User: The target is the Thalassococcus protein annotated "Polyketide cyclase / dehydrase and lipid transport".

Target sequence: MEITAQEDIEGSLEQVFDGLSNFEQFERAILRRGVDVRRIDEVDEPTVGMRWASEFRYRGKTRQAEITLTRFDRPNAMQFQSTSAGLTVITDLECLSLSRSRTRVSITCTLKPKTLSARILVQSIKLARSSVQRKFRARASDFAREFEKKLKTG

Starting minibinder: MSVEEILEELKKSDSPLLKIEYKAEKSLYDEIKKKLKEGKLGEESNESAPQFFAFAQDILEKIDASKNKEEYALFERAILLFIKYVDDVFFNN

Expert: Every structure and outcome here is predicted, and none is measured.

User: The first round is Q57T. Binder Gln57, in helix 3, hydrogen-bonds to target Ser117 and touches Ile120. Classify the variant as affinity-enhancing, affinity-reducing, or neutral.

Expert: Neutral, by prediction, so the starting design remains the current lead. Thr57 loses the hydrogen bonds and touches target Ile120 and Leu121, while binder Pro50 gains a backbone hydrogen bond to target Ser124. Gains and losses may cancel.

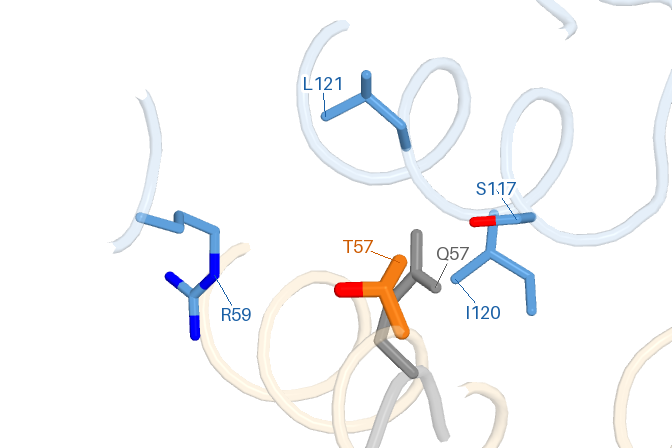
Q57T beside target Arg59, Ser117, Ile120 and Leu121, with the old side chain gray, the new one orange and the target blue. Only one of the repeated predictions is pictured each time, with dashes for its possible hydrogen bonds; the text goes by what most predictions agree on, which may be fewer bonds.

User: What happens to binding with Q57L and D87N? Gln57 bonds to target Ser117, and binder Asp87, in helix 4, hydrogen-bonds to target Gln123 and forms a salt bridge with Lys126.

Expert: Predicted binding gets far weaker, and the pair is dropped. No reliable bound structure emerges, and neither mutation can be blamed individually.

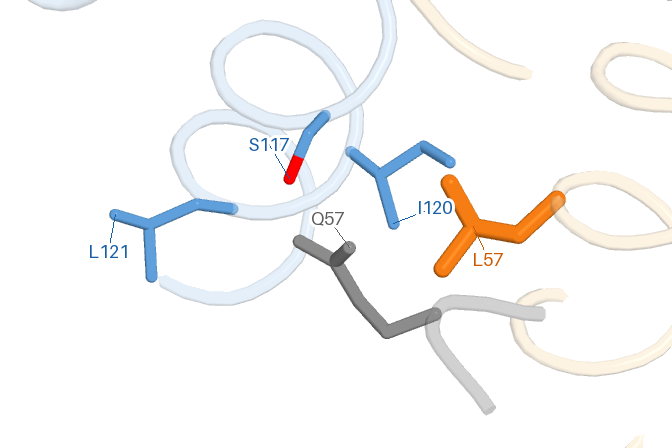
Q57L overlaid on the earlier pose, with target Ser117, Ile120 and Leu121.

User: Is binding lower or higher after F53Y and L80I? Binder Phe53, in helix 3, lies against target Ile120, Gln123 and Leu127. Leu80, in helix 4, meets target Leu116.

Expert: Far lower in the model, so neither is kept. The binder's placement is uncertain. A hydroxyl may be unwelcome on that greasy patch, or isoleucine's branching may fit poorly.

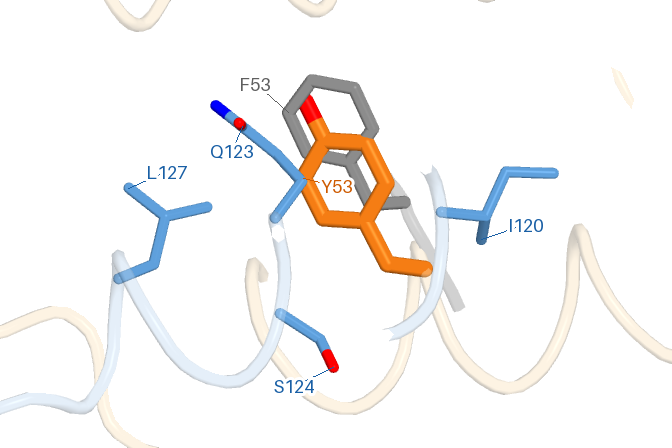
F53Y with target Ile120, Gln123, Ser124 and Leu127.

User: Binder Phe91, late in helix 4, rests on target Lys126 and Leu127. If we swap in F91L, does the binder hold on any differently?

Expert: Yes, it is predicted to lose much of its hold, so Phe91 stays. There is no dependable pose to inspect, but the broad ring may cover these side chains in a way leucine cannot.

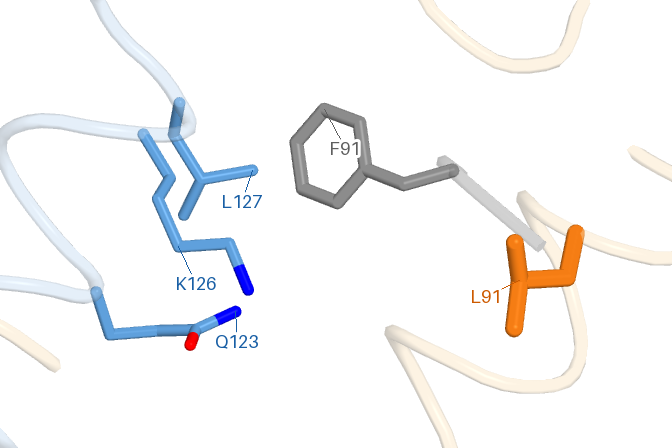
F91L overlaid on the earlier pose, with target Gln123, Lys126 and Leu127.

User: Which direction does affinity move with F53L and Q57M? Phe53 spans target Ile120, Gln123 and Leu127, while Gln57 bonds to target Ser117.

Expert: Downward, as computed, and both are discarded. Leu53 touches target Leu121 and Ser124 instead, and Met57 meets target Ser117 and Ile120 without hydrogen bonds. Losing the ring's packing is a plausible cause, though methionine may contribute.

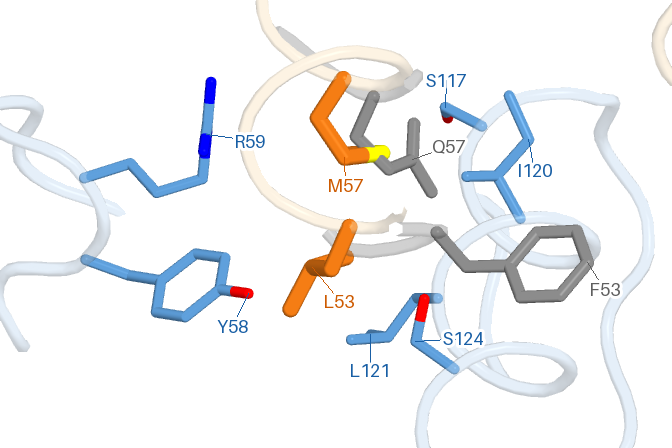
F53L and Q57M, with the old binder overlaid on the new pose, near target Tyr58, Arg59, Ser117, Ile120, Leu121 and Ser124.

User: In binder helix 4, Glu76 touches target Leu116 and Ile79 touches target Ile120. How would you classify E76I with I79V?

Expert: Strongly affinity-reducing in the prediction, so the current lead stands. The complex is too uncertain to explain why, although valine's shorter reach toward target Ile120 is one possibility.

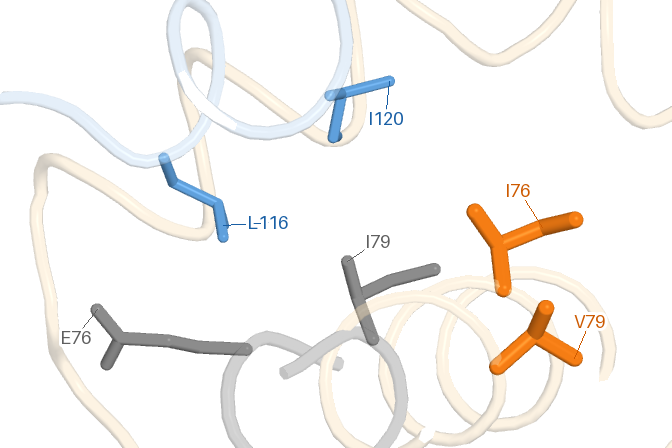
I79V and E76I overlaid on the earlier pose, with target Leu116 and Ile120.

User: What happens if we go with A54M and I83L? Binder Ala54, in helix 3, grazes target Ser124. Ile83, in helix 4, contacts target Arg119 and Gln123.

Expert: Nothing really; predicted binding is roughly unchanged, and neither is adopted. Met54 touches target Arg59 and bonds to it through the binder backbone, while Leu83 retains only target Gln123. Packing grows at binder Phe53 and Phe75 but fades at Gln57, perhaps an even trade.

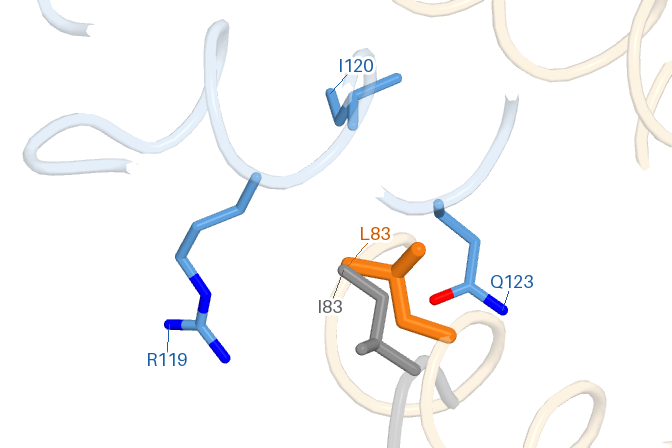
I83L with target Arg119, Ile120 and Gln123.

User: Is binding lower or higher after Q57L alone, replacing the glutamine that bonds to target Ser117 and touches Ile120?

Expert: Higher, by prediction, and this becomes the current lead. Leu57 nestles among target Arg59, Ser117, Ile120 and Leu121. Binder Pro50 and Phe53 gain contacts with target Ser124, but they also do with Thr57, so leucine's broader nonpolar packing is the likelier advantage. This also implicates D87N in the second round's loss, at least in that sequence.

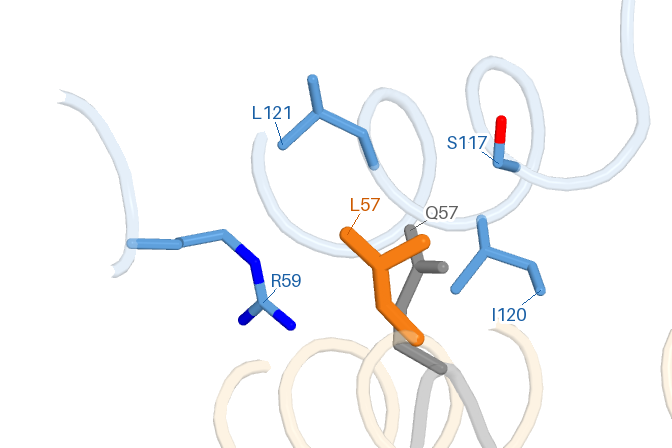
Q57L with target Arg59, Ser117, Ile120 and Leu121.

User: Binder Ile83 now touches target Ile120 and Gln123, and Phe91 covers target Lys126 and Leu127. Does the binder hold on differently with I83V and F91T?

Expert: Yes, its modelled hold is far weaker, and the pair is rejected. No trustworthy pose appears. Both side chains shrink, so either could cost packing.

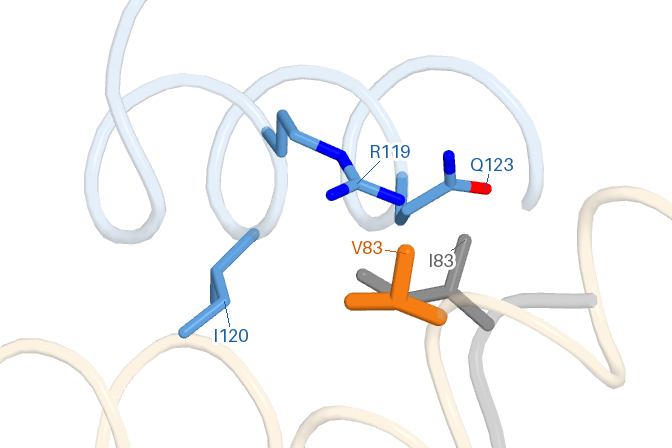
I83V with target Arg119, Ile120 and Gln123.

User: Binder Ser2 sits in a loop without lasting target contact. Which way does affinity move with S2T?

Expert: Nowhere; predicted affinity stays put, as does the current lead. Thr2 also stays clear of the target, which probably explains it.

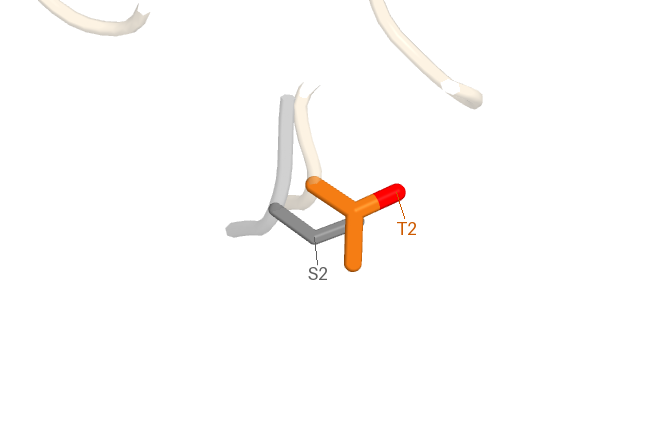
S2T, with no target residue near enough to draw.

User: Classify I83V alone, replacing the isoleucine against target Ile120 and Gln123.

Expert: Strongly affinity-reducing, as computed, so Ile83 stays. Val83 keeps target Gln123 but loses Ile120, and the current lead's backbone hydrogen bond from binder Ala54 to target Arg59 disappears. In this sequence, the shortening may disturb how the binder sits.

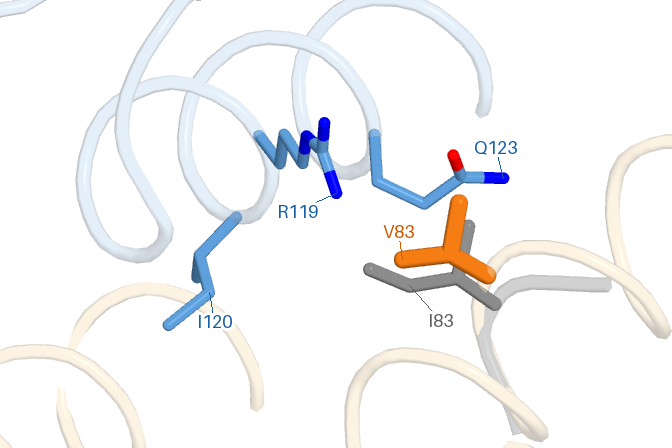
I83V beside target Arg119, Ile120 and Gln123.

User: What happens with D87W, given Asp87's polar links to target Gln123 and Lys126?

Expert: Predicted binding gets far weaker, and the mutation is dropped. The binding mode is unresolved, but a bulky ring probably suits this polar spot poorly.

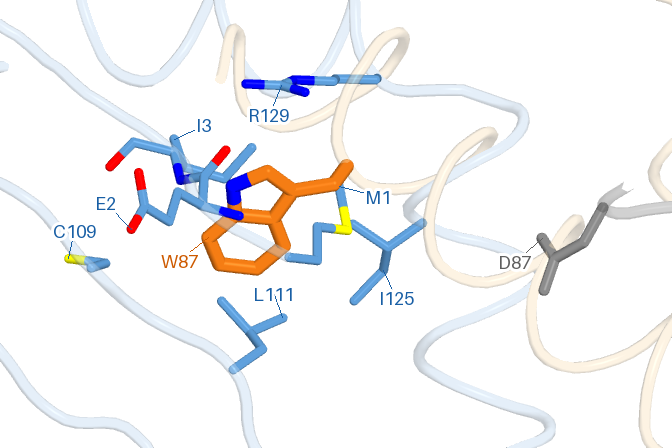
D87W overlaid on the earlier pose, with target Met1, Glu2, Ile3, Cys109, Leu111, Ile125 and Arg129.

User: Is binding lower or higher after I83K and F91H? Ile83 meets target Ile120 and Gln123, and Phe91 meets target Lys126 and Leu127.

Expert: Far lower, by prediction, so neither carries forward. Without a credible pose, the reasons are guesses: lysine brings positive charge near target Arg119 and Lys126, and histidine offers less nonpolar surface than phenylalanine.

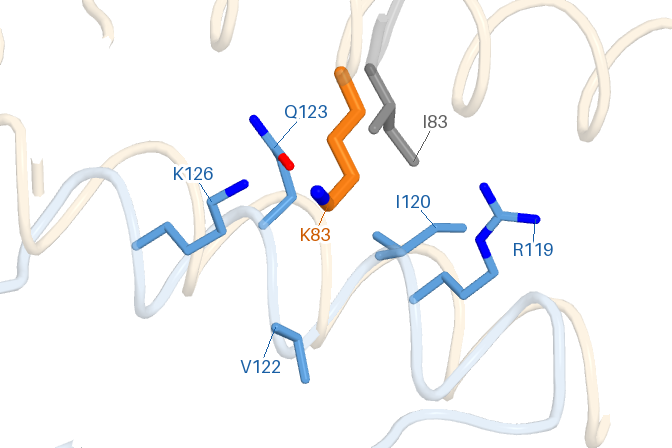
I83K overlaid on the earlier pose, with target Arg119, Ile120, Val122, Gln123 and Lys126.

User: If we swap in S2T and P50S, does the hold change? Ser2 lies off the interface. Binder Pro50, in helix 3, touches target Leu127 and Ala128, and its backbone bonds to target Ser124.

Expert: Yes, the binder is predicted to hold on better, and both join Q57L in the current lead. Ser50 loses target Ala128 but keeps the other contacts, and its hydroxyl hydrogen-bonds to the backbone and side chain of target Ser124. Since S2T alone is neutral, these bonds likely explain the gain.

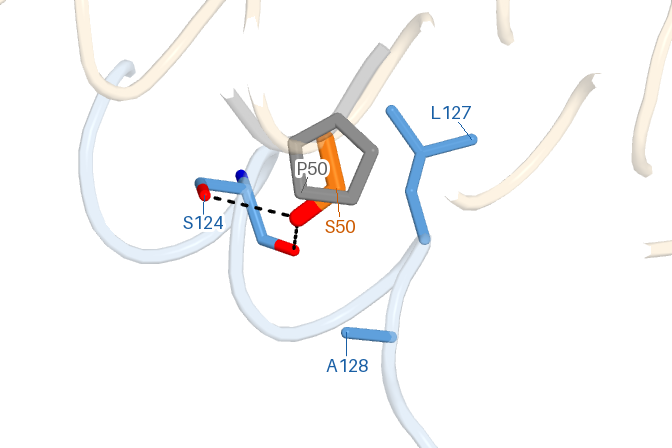
P50S with target Ser124, Leu127 and Ala128.

User: Which direction does affinity move with N46K and D87N? Binder Asn46, in helix 3, brushes target Leu127, and Asp87 engages target Gln123 and Lys126.

Expert: Computed affinity stays about level, so the current lead remains. Lys46 still only skims target Leu127. Asn87 loses the salt bridge but keeps the hydrogen bond to target Gln123. The contrast with the second round suggests that the surrounding sequence matters, perhaps through support from binder Ser50.

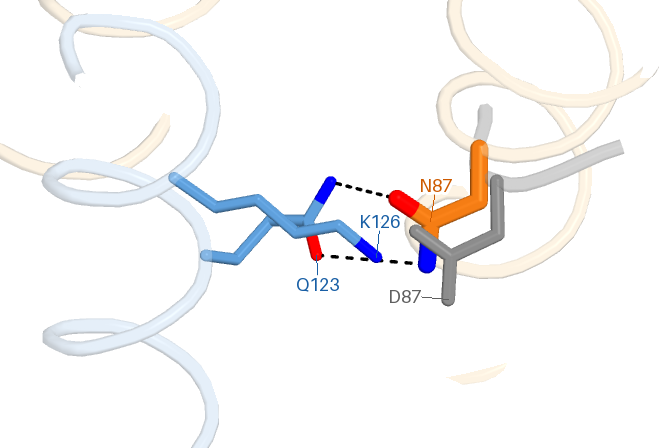
D87N with target Gln123 and Lys126.

User: Classify I83S with D87N. Ile83 lies against target Ile120 and Gln123, and Asp87 bonds to target Gln123 and Lys126.

Expert: Neutral in the prediction, and not adopted. Ser83 hardly reaches target Gln123, but Asn87 hydrogen-bonds to target Gln123 and Lys126, and binder Asn46 bonds to the backbone of target Leu127. These may offset lost packing, though the contacts don't fully explain why serine is tolerated here when valine costs so much in the earlier lead.

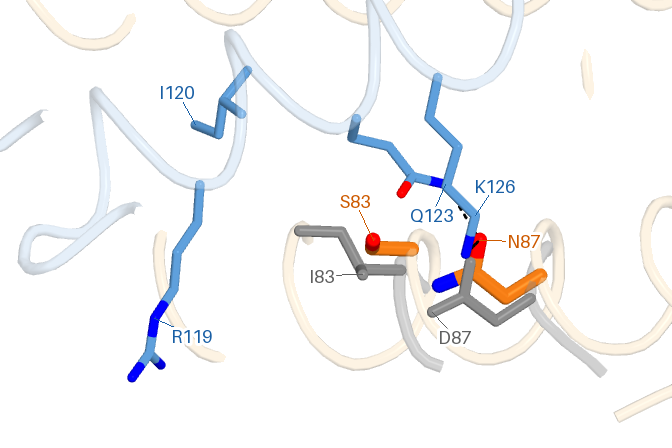
D87N and I83S with target Arg119, Ile120, Gln123 and Lys126.

User: Which design is best overall, and what does this target want?

Expert: The best carries S2T, P50S and Q57L. It is predicted to bind far better than the start, with a confidently modelled interface.

Final sequence: MTVEEILEELKKSDSPLLKIEYKAEKSLYDEIKKKLKEGKLGEESNESASQFFAFALDILEKIDASKNKEEYALFERAILLFIKYVDDVFFNN

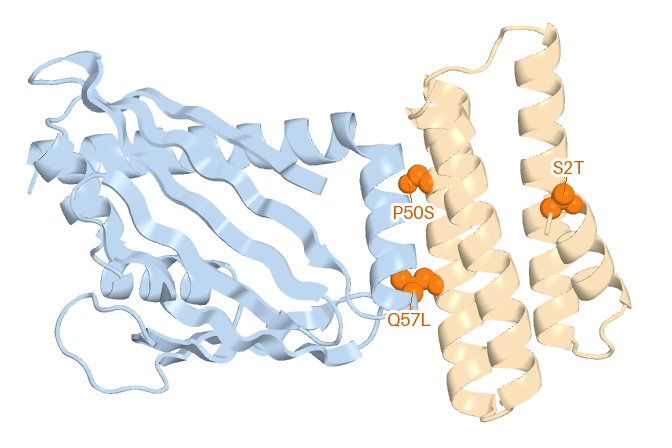
The final complex, with the target pale blue, the binder pale orange and side chains differing from the start as orange spheres.

The predictions favor nonpolar coverage of the target helix bearing Leu116, Ile120, Leu121 and Leu127, supplied by binder helices 3 and 4. On the binder, that means leucine at 57, phenylalanine at 91 and probably at 53, and isoleucine as the safest choice at 83. Binder Leu60, Phe75, Ile79, Leu80, Val86 and Phe90 extend that surface, though none is tested alone.

They also favor polar partners around this patch, especially a small hydroxyl at binder position 50 for target Ser124. Binder Asp87 pairs with target Gln123 and Lys126, while binder Asp58 and Glu61 form untested salt bridges with target Arg59 and Arg63, respectively.

They disfavor leucine at 91, valine at 83 and tryptophan at 87. Replacements of Phe53 also fare poorly, though always alongside another mutation. Asn87 and Ser83 are tolerated only in paired mutations on the design containing Ser50, so that tolerance may not transfer to other sequences.